Tuning an antibody Fv against HicA

The surface this antibody covers on HicA, a protein from the Terrabacteria group, is a stretch of beta strands where arginines and a lysine lie among small polar and hydrophobic side chains. All structures and binding effects described here are computed predictions, not measurements.

Target sequence: MQAIPLKAAKSGNFQMANGLNSKQRRTLKAIYANPVRSDIVWTDVESLFVALGATVSQGRGSRVRVLLNGVKAVFHEPHPEKEVCKDAVKSVREFLENAGVAPMSE

Starting Fv: VH: QVQLQESGAGLVKPSETLSLTCGVAGGSISDYLWSWIRQPPGKGLEWIGEISYDGRTNYNPSLKSRVTISVDTSKSQFSLKLSSVTAADTAVYYCARGQQSGYFFVGLDYWGQGTLVTVSS VL: DIQMTQSPSILSASVGDRVTITCRASQSVYEFLAWYQQKPGKAPTLVIYDVSNLQSGVPSRFSGTESGTEFTLTISSLQPDDFATYYCQQYRSNPSTFGQGTKLEIK

Numbering runs sequentially along each chain, without an antibody scheme. Binder residues carry a VH or VL label, and unlabelled residues belong to HicA. Each variant is made from, and compared with, the best design so far, called the baseline.

The first variant is VH S101→D / VL E31→V. The serine, in CDR-H3, makes a backbone hydrogen bond with R65, while the glutamate, in CDR-L1, forms salt bridges with R63 and R65 and lies against V74. The modelled interface deteriorates. In a shifted pose, the aspartate adds a salt bridge to R65, but the valine only grazes R63 and V74. The new charge pair probably cannot repay those lost.

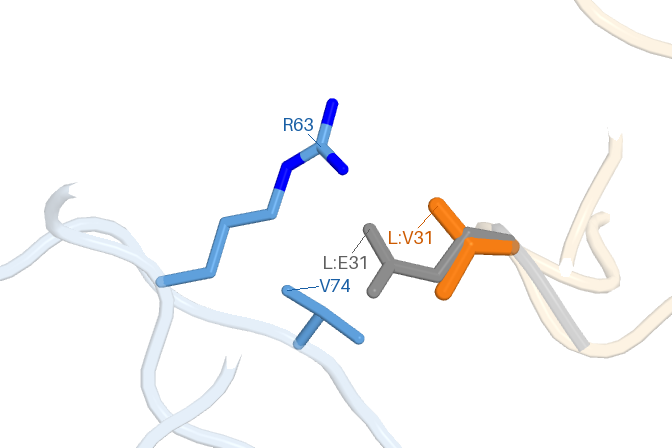
VL E31→V near R63 and V74, with the old binder laid onto the new pose, the old side chain gray, the new one orange and target residues blue. These views use one predicted model apiece and draw its polar contacts as dashes; the text counts only contacts that most of the models share.

VL Y30→E replaces a CDR-L1 tyrosine resting on A73 and V74. The predicted loss is large. No reliable pose emerges, which suggests that this nonpolar spot needs a packing surface, however basic its surroundings.

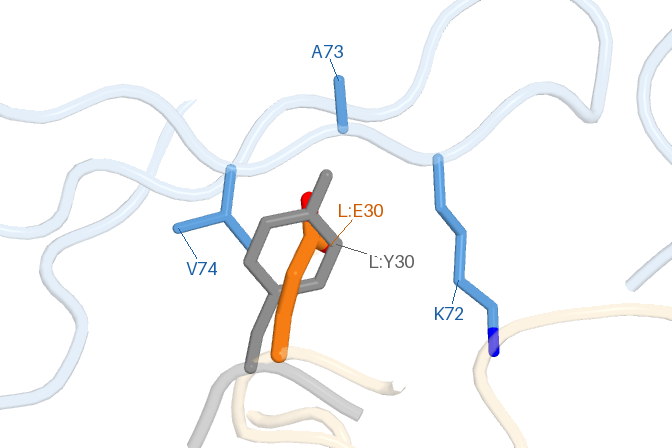
VL Y30→E beside K72, A73 and V74.

VH Y103→N / VH F104→E changes adjacent CDR-H3 aromatics. The tyrosine skims T55 and S57, whereas the phenylalanine lies across T55, S57, R65, V66, L67 and K72. The pair is predicted to be deleterious. The asparagine keeps the light contacts, but the glutamate hardly reaches R65, and VH G102 loses its backbone hydrogen bond to S57. Although VH F105 moves against R65 and L67, losing the broadly packed ring is the likely cost.

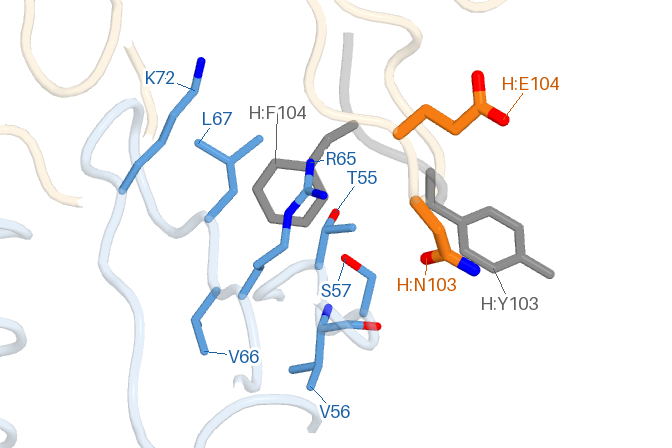
VH Y103→N / VH F104→E with T55, S57, R65, L67 and K72.

VH F104→R alters that same ring, which spans the strands, by itself. The modelled interface deteriorates sharply. The binder can no longer be placed with confidence, plausibly because a positive charge next to R65 and K72 adds repulsion to lost packing.

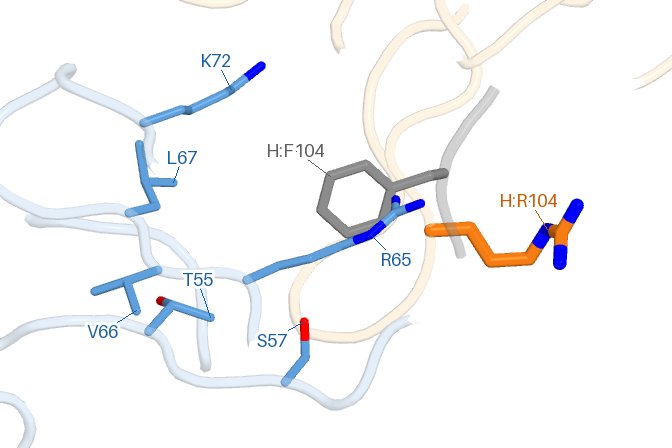
VH F104→R among T55, S57, R65, V66, L67 and K72.

In VL Y30→F / VL R92→I, the tyrosine starts on A73 and V74, and the CDR-L3 arginine hydrogen-bonds to the backbone of K72. The result is a predicted loss. The pose moves, putting the phenylalanine on R63 and V74 and the isoleucine against K72, while VL E31 comes off V74. Either change could be responsible.

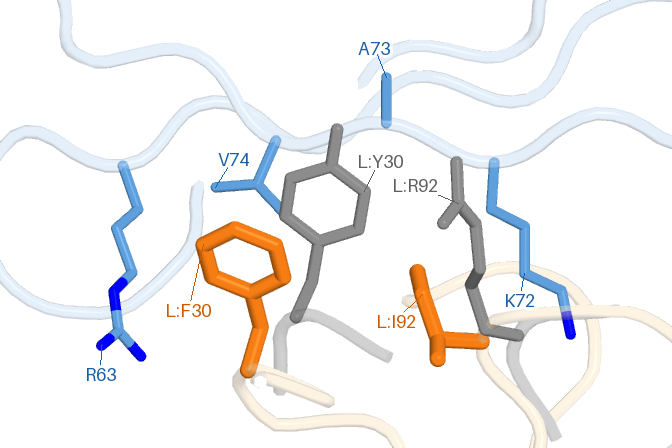
VL Y30→F / VL R92→I with R63, K72, A73 and V74.

VH F104→L puts a smaller hydrophobe in place of the ring that reaches from T55 and S57 to K72. This is predicted to be deleterious. Leucine packs against only R65 and L67, and the shifted binder loses the VH G102 bond to S57 and some CDR-L1 packing. Taken with glutamate and arginine, this suggests that the site needs the ring's breadth as well as its hydrophobicity.

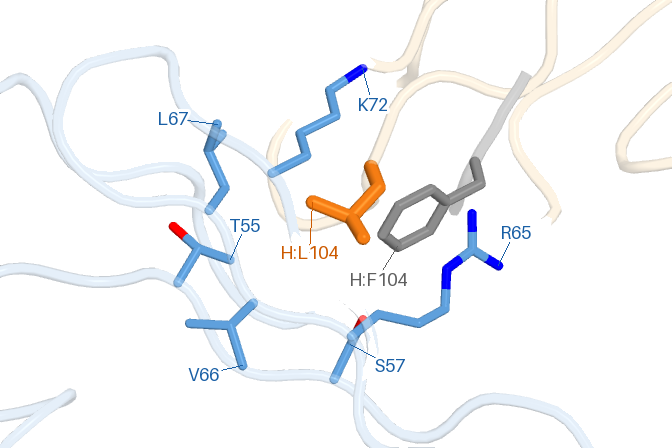
VH F104→L with T55, S57, R65, V66, L67 and K72.

VH D31→G / VL R92→K changes a CDR-H1 aspartate with no stable target contact and the arginine bonded to the K72 backbone. The modelled interface improves, and this becomes the baseline. The pose shifts, the glycine still has no steady partner, and the lysine merely brushes K72. These contacts do not explain the gain.

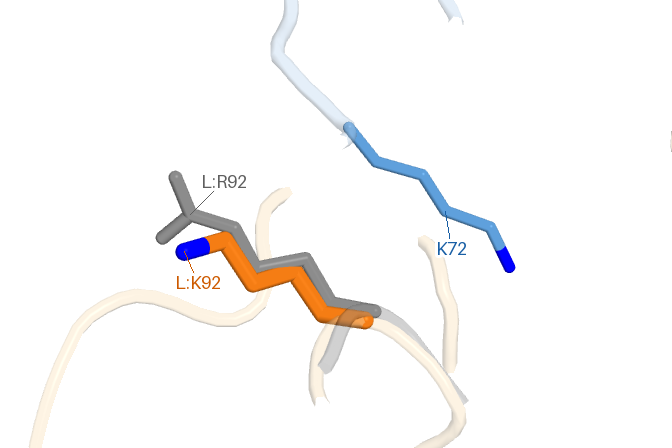
VL R92→K beside K72, with the old binder laid onto the new pose.

VH Y103→G removes a side chain now in glancing contact with Q2, T55 and S57. A predicted gain follows, and the change is carried forward. The glycine lightly touches I4, L6 and T55, and VH G102 gives up its bond to S57. Less bulk or a freer backbone may let the loop settle better.

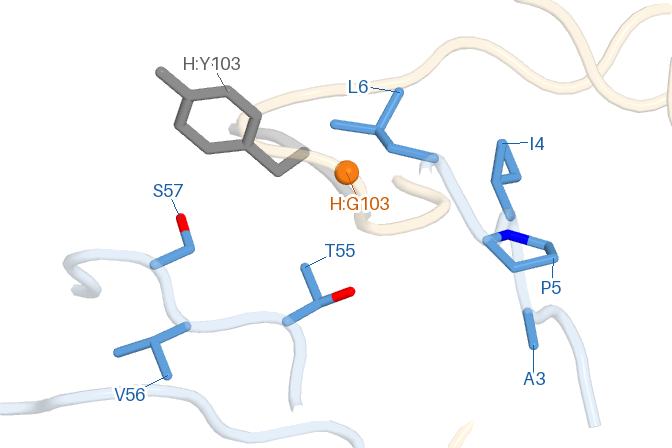
VH Y103→G near I4, L6, T55 and S57.

VH R56→W / VL Y91→S pairs a CDR-H2 arginine that just reaches P5 with a CDR-L3 tyrosine making a backbone hydrogen bond with K72. Here the modelled interface deteriorates. The tryptophan settles on P5 and L6 and the serine keeps the K72 bond, but VL D50 loses its backbone bond with R60. Extra packing near HicA's N-terminus apparently fails to offset losses on the VL side.

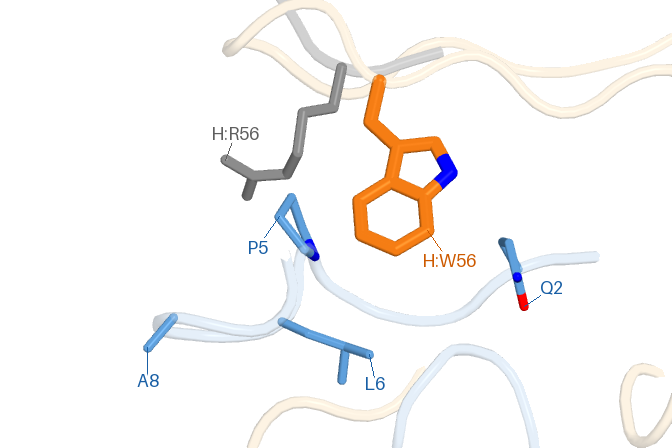
VH R56→W with Q2, P5, L6 and A8.

In VH Q100→D / VL P95→T, the CDR-H3 glutamine lies against I4 and the CDR-L3 proline has no lasting contact. The combination is predicted to be roughly neutral, so the baseline stays. Neither new residue holds onto HicA, but VH S101 regains a backbone bond with R65, perhaps balancing the lost packing.

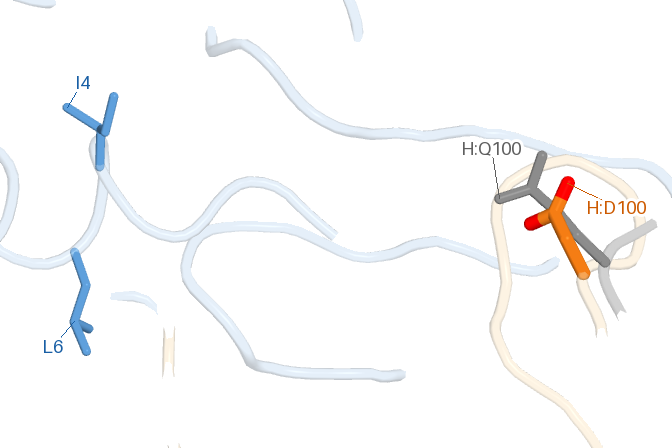
VH Q100→D near I4 and L6.

VH E50→L / VL S93→N involves a CDR-H2 glutamate grazing M1 and Q2 and a CDR-L3 serine without a steady partner. This brings a predicted loss. The leucine grazes the same residues and the asparagine just reaches M1, so the contacts offer no clear cause.

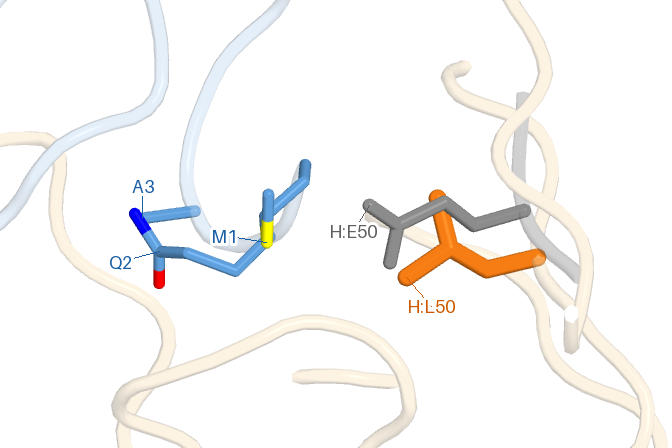
VH E50→L near M1, Q2 and A3.

VH G102→E / VL D50→Y changes a CDR-H3 glycine lightly touching T55 and S57, and a CDR-L2 aspartate with a backbone bond to R60 and a salt bridge to R65. The pair is predicted to be beneficial and joins the baseline. The glutamate rests against S57, while the tyrosine keeps the R60 bond and lies against R65. Packing may serve as well as charge here, since VL E31 already pairs with R65, but neither change is tested alone.

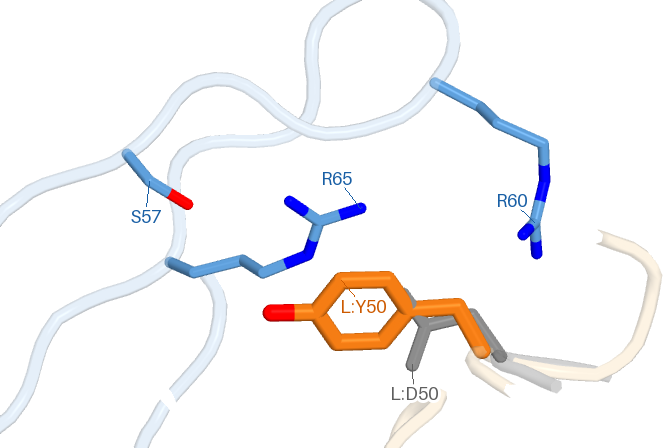
VL D50→Y with S57, R60 and R65.

VL E31→Y puts a ring in place of the glutamate bridging to R63 and R65. The change is predicted to be strongly deleterious. No dependable pose is found. Together with the earlier valine variant, this points to a need for negative charge at this position.

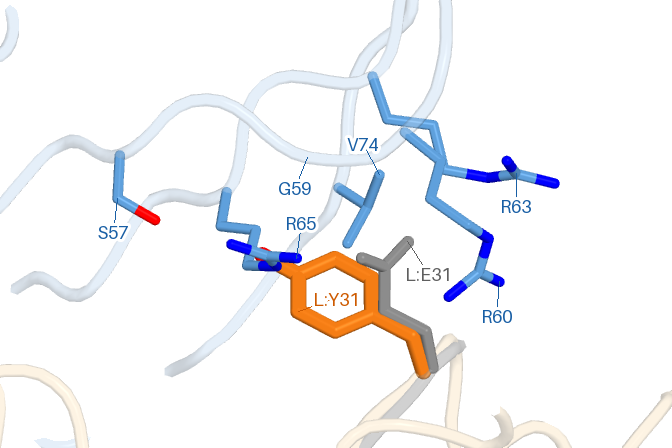
VL E31→Y near R60, R63, R65 and V74, with the variant laid onto the earlier design's pose.

VL F32→W enlarges a CDR-L1 ring nestled against R65, K72 and V74. A large predicted loss results. The tryptophan keeps those partners and adds A73, while VL S52 loses a hydrogen bond to R60. The extra bulk may strain the fit, though the contacts hardly explain so large an effect.

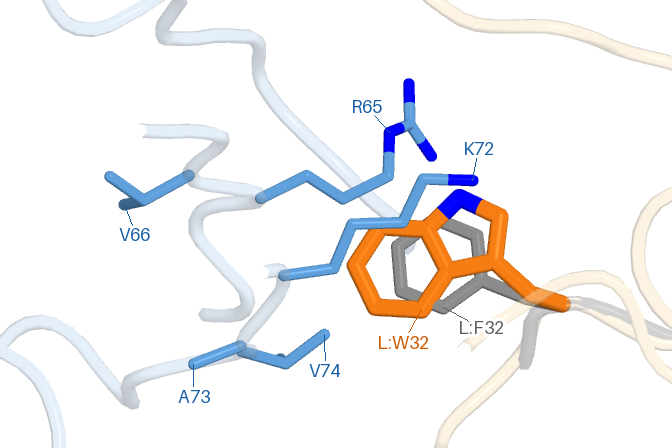
VL F32→W with R65, K72, A73 and V74, with the old binder laid onto the new pose.

VL F32→D / VL Y91→W replaces the same ring on R65, K72 and V74, plus the tyrosine with the backbone bond to K72. The modelled interface deteriorates severely. The aspartate forms a salt bridge with K72 but loses the ring's packing, the tryptophan only skims K72, and CDR-H3 loses packing on T55 and S57. Both replacements of VL F32 are consistent with a site sized for phenylalanine, although the second change may contribute here.

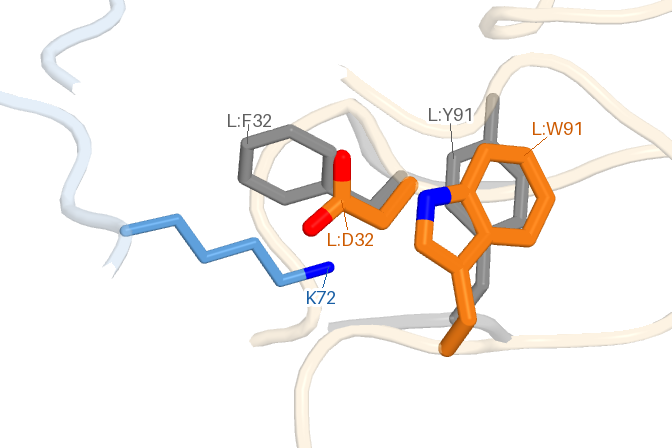
VL F32→D / VL Y91→W beside K72, with the old binder laid onto the new pose.

The best design overall carries VH D31→G / VH G102→E / VH Y103→G / VL D50→Y / VL R92→K, a large predicted gain over the start, with a confidently modelled interface.

Final Fv: VH: QVQLQESGAGLVKPSETLSLTCGVAGGSISGYLWSWIRQPPGKGLEWIGEISYDGRTNYNPSLKSRVTISVDTSKSQFSLKLSSVTAADTAVYYCARGQQSEGFFVGLDYWGQGTLVTVSS VL: DIQMTQSPSILSASVGDRVTITCRASQSVYEFLAWYQQKPGKAPTLVIYYVSNLQSGVPSRFSGTESGTEFTLTISSLQPDDFATYYCQQYKSNPSTFGQGTKLEIK

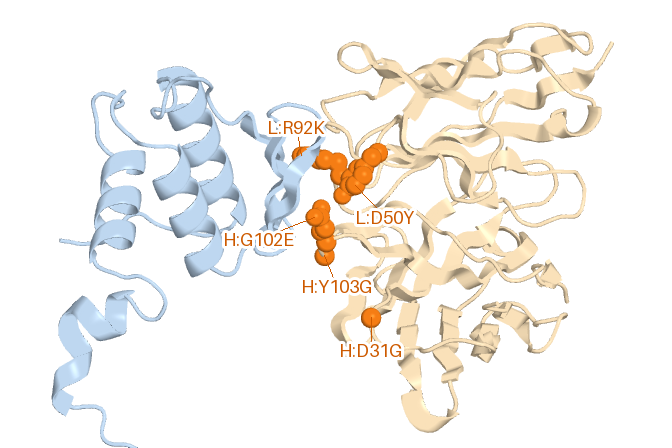
The whole final complex, with HicA pale blue, the binder pale orange and side chains that differ from the start as orange spheres.

Against this face of HicA, the predictions favor aromatic rings laid across the strands, combined with well-placed acids. Keep phenylalanine at VH 104 over T55 to S57 and R65 to L67, phenylalanine at VL 32 against R65, K72 and V74, and tyrosine at VL 30 on A73 and V74. Keep glutamate at VL 31 for R63 and R65. Framework VL E66, never varied, pairs with R60 and R63, while VL S52 and VL Y91 supply hydrogen bonds to R60 and K72 respectively.

The predictions also favor glycine at VH 103, glutamate at VH 102 together with tyrosine at VL 50, and glycine at VH 31 together with lysine at VL 92. They disfavor swapping the core rings for charges, even complementary ones, shrinking VH F104, enlarging VL F32 and removing the charge of VL E31.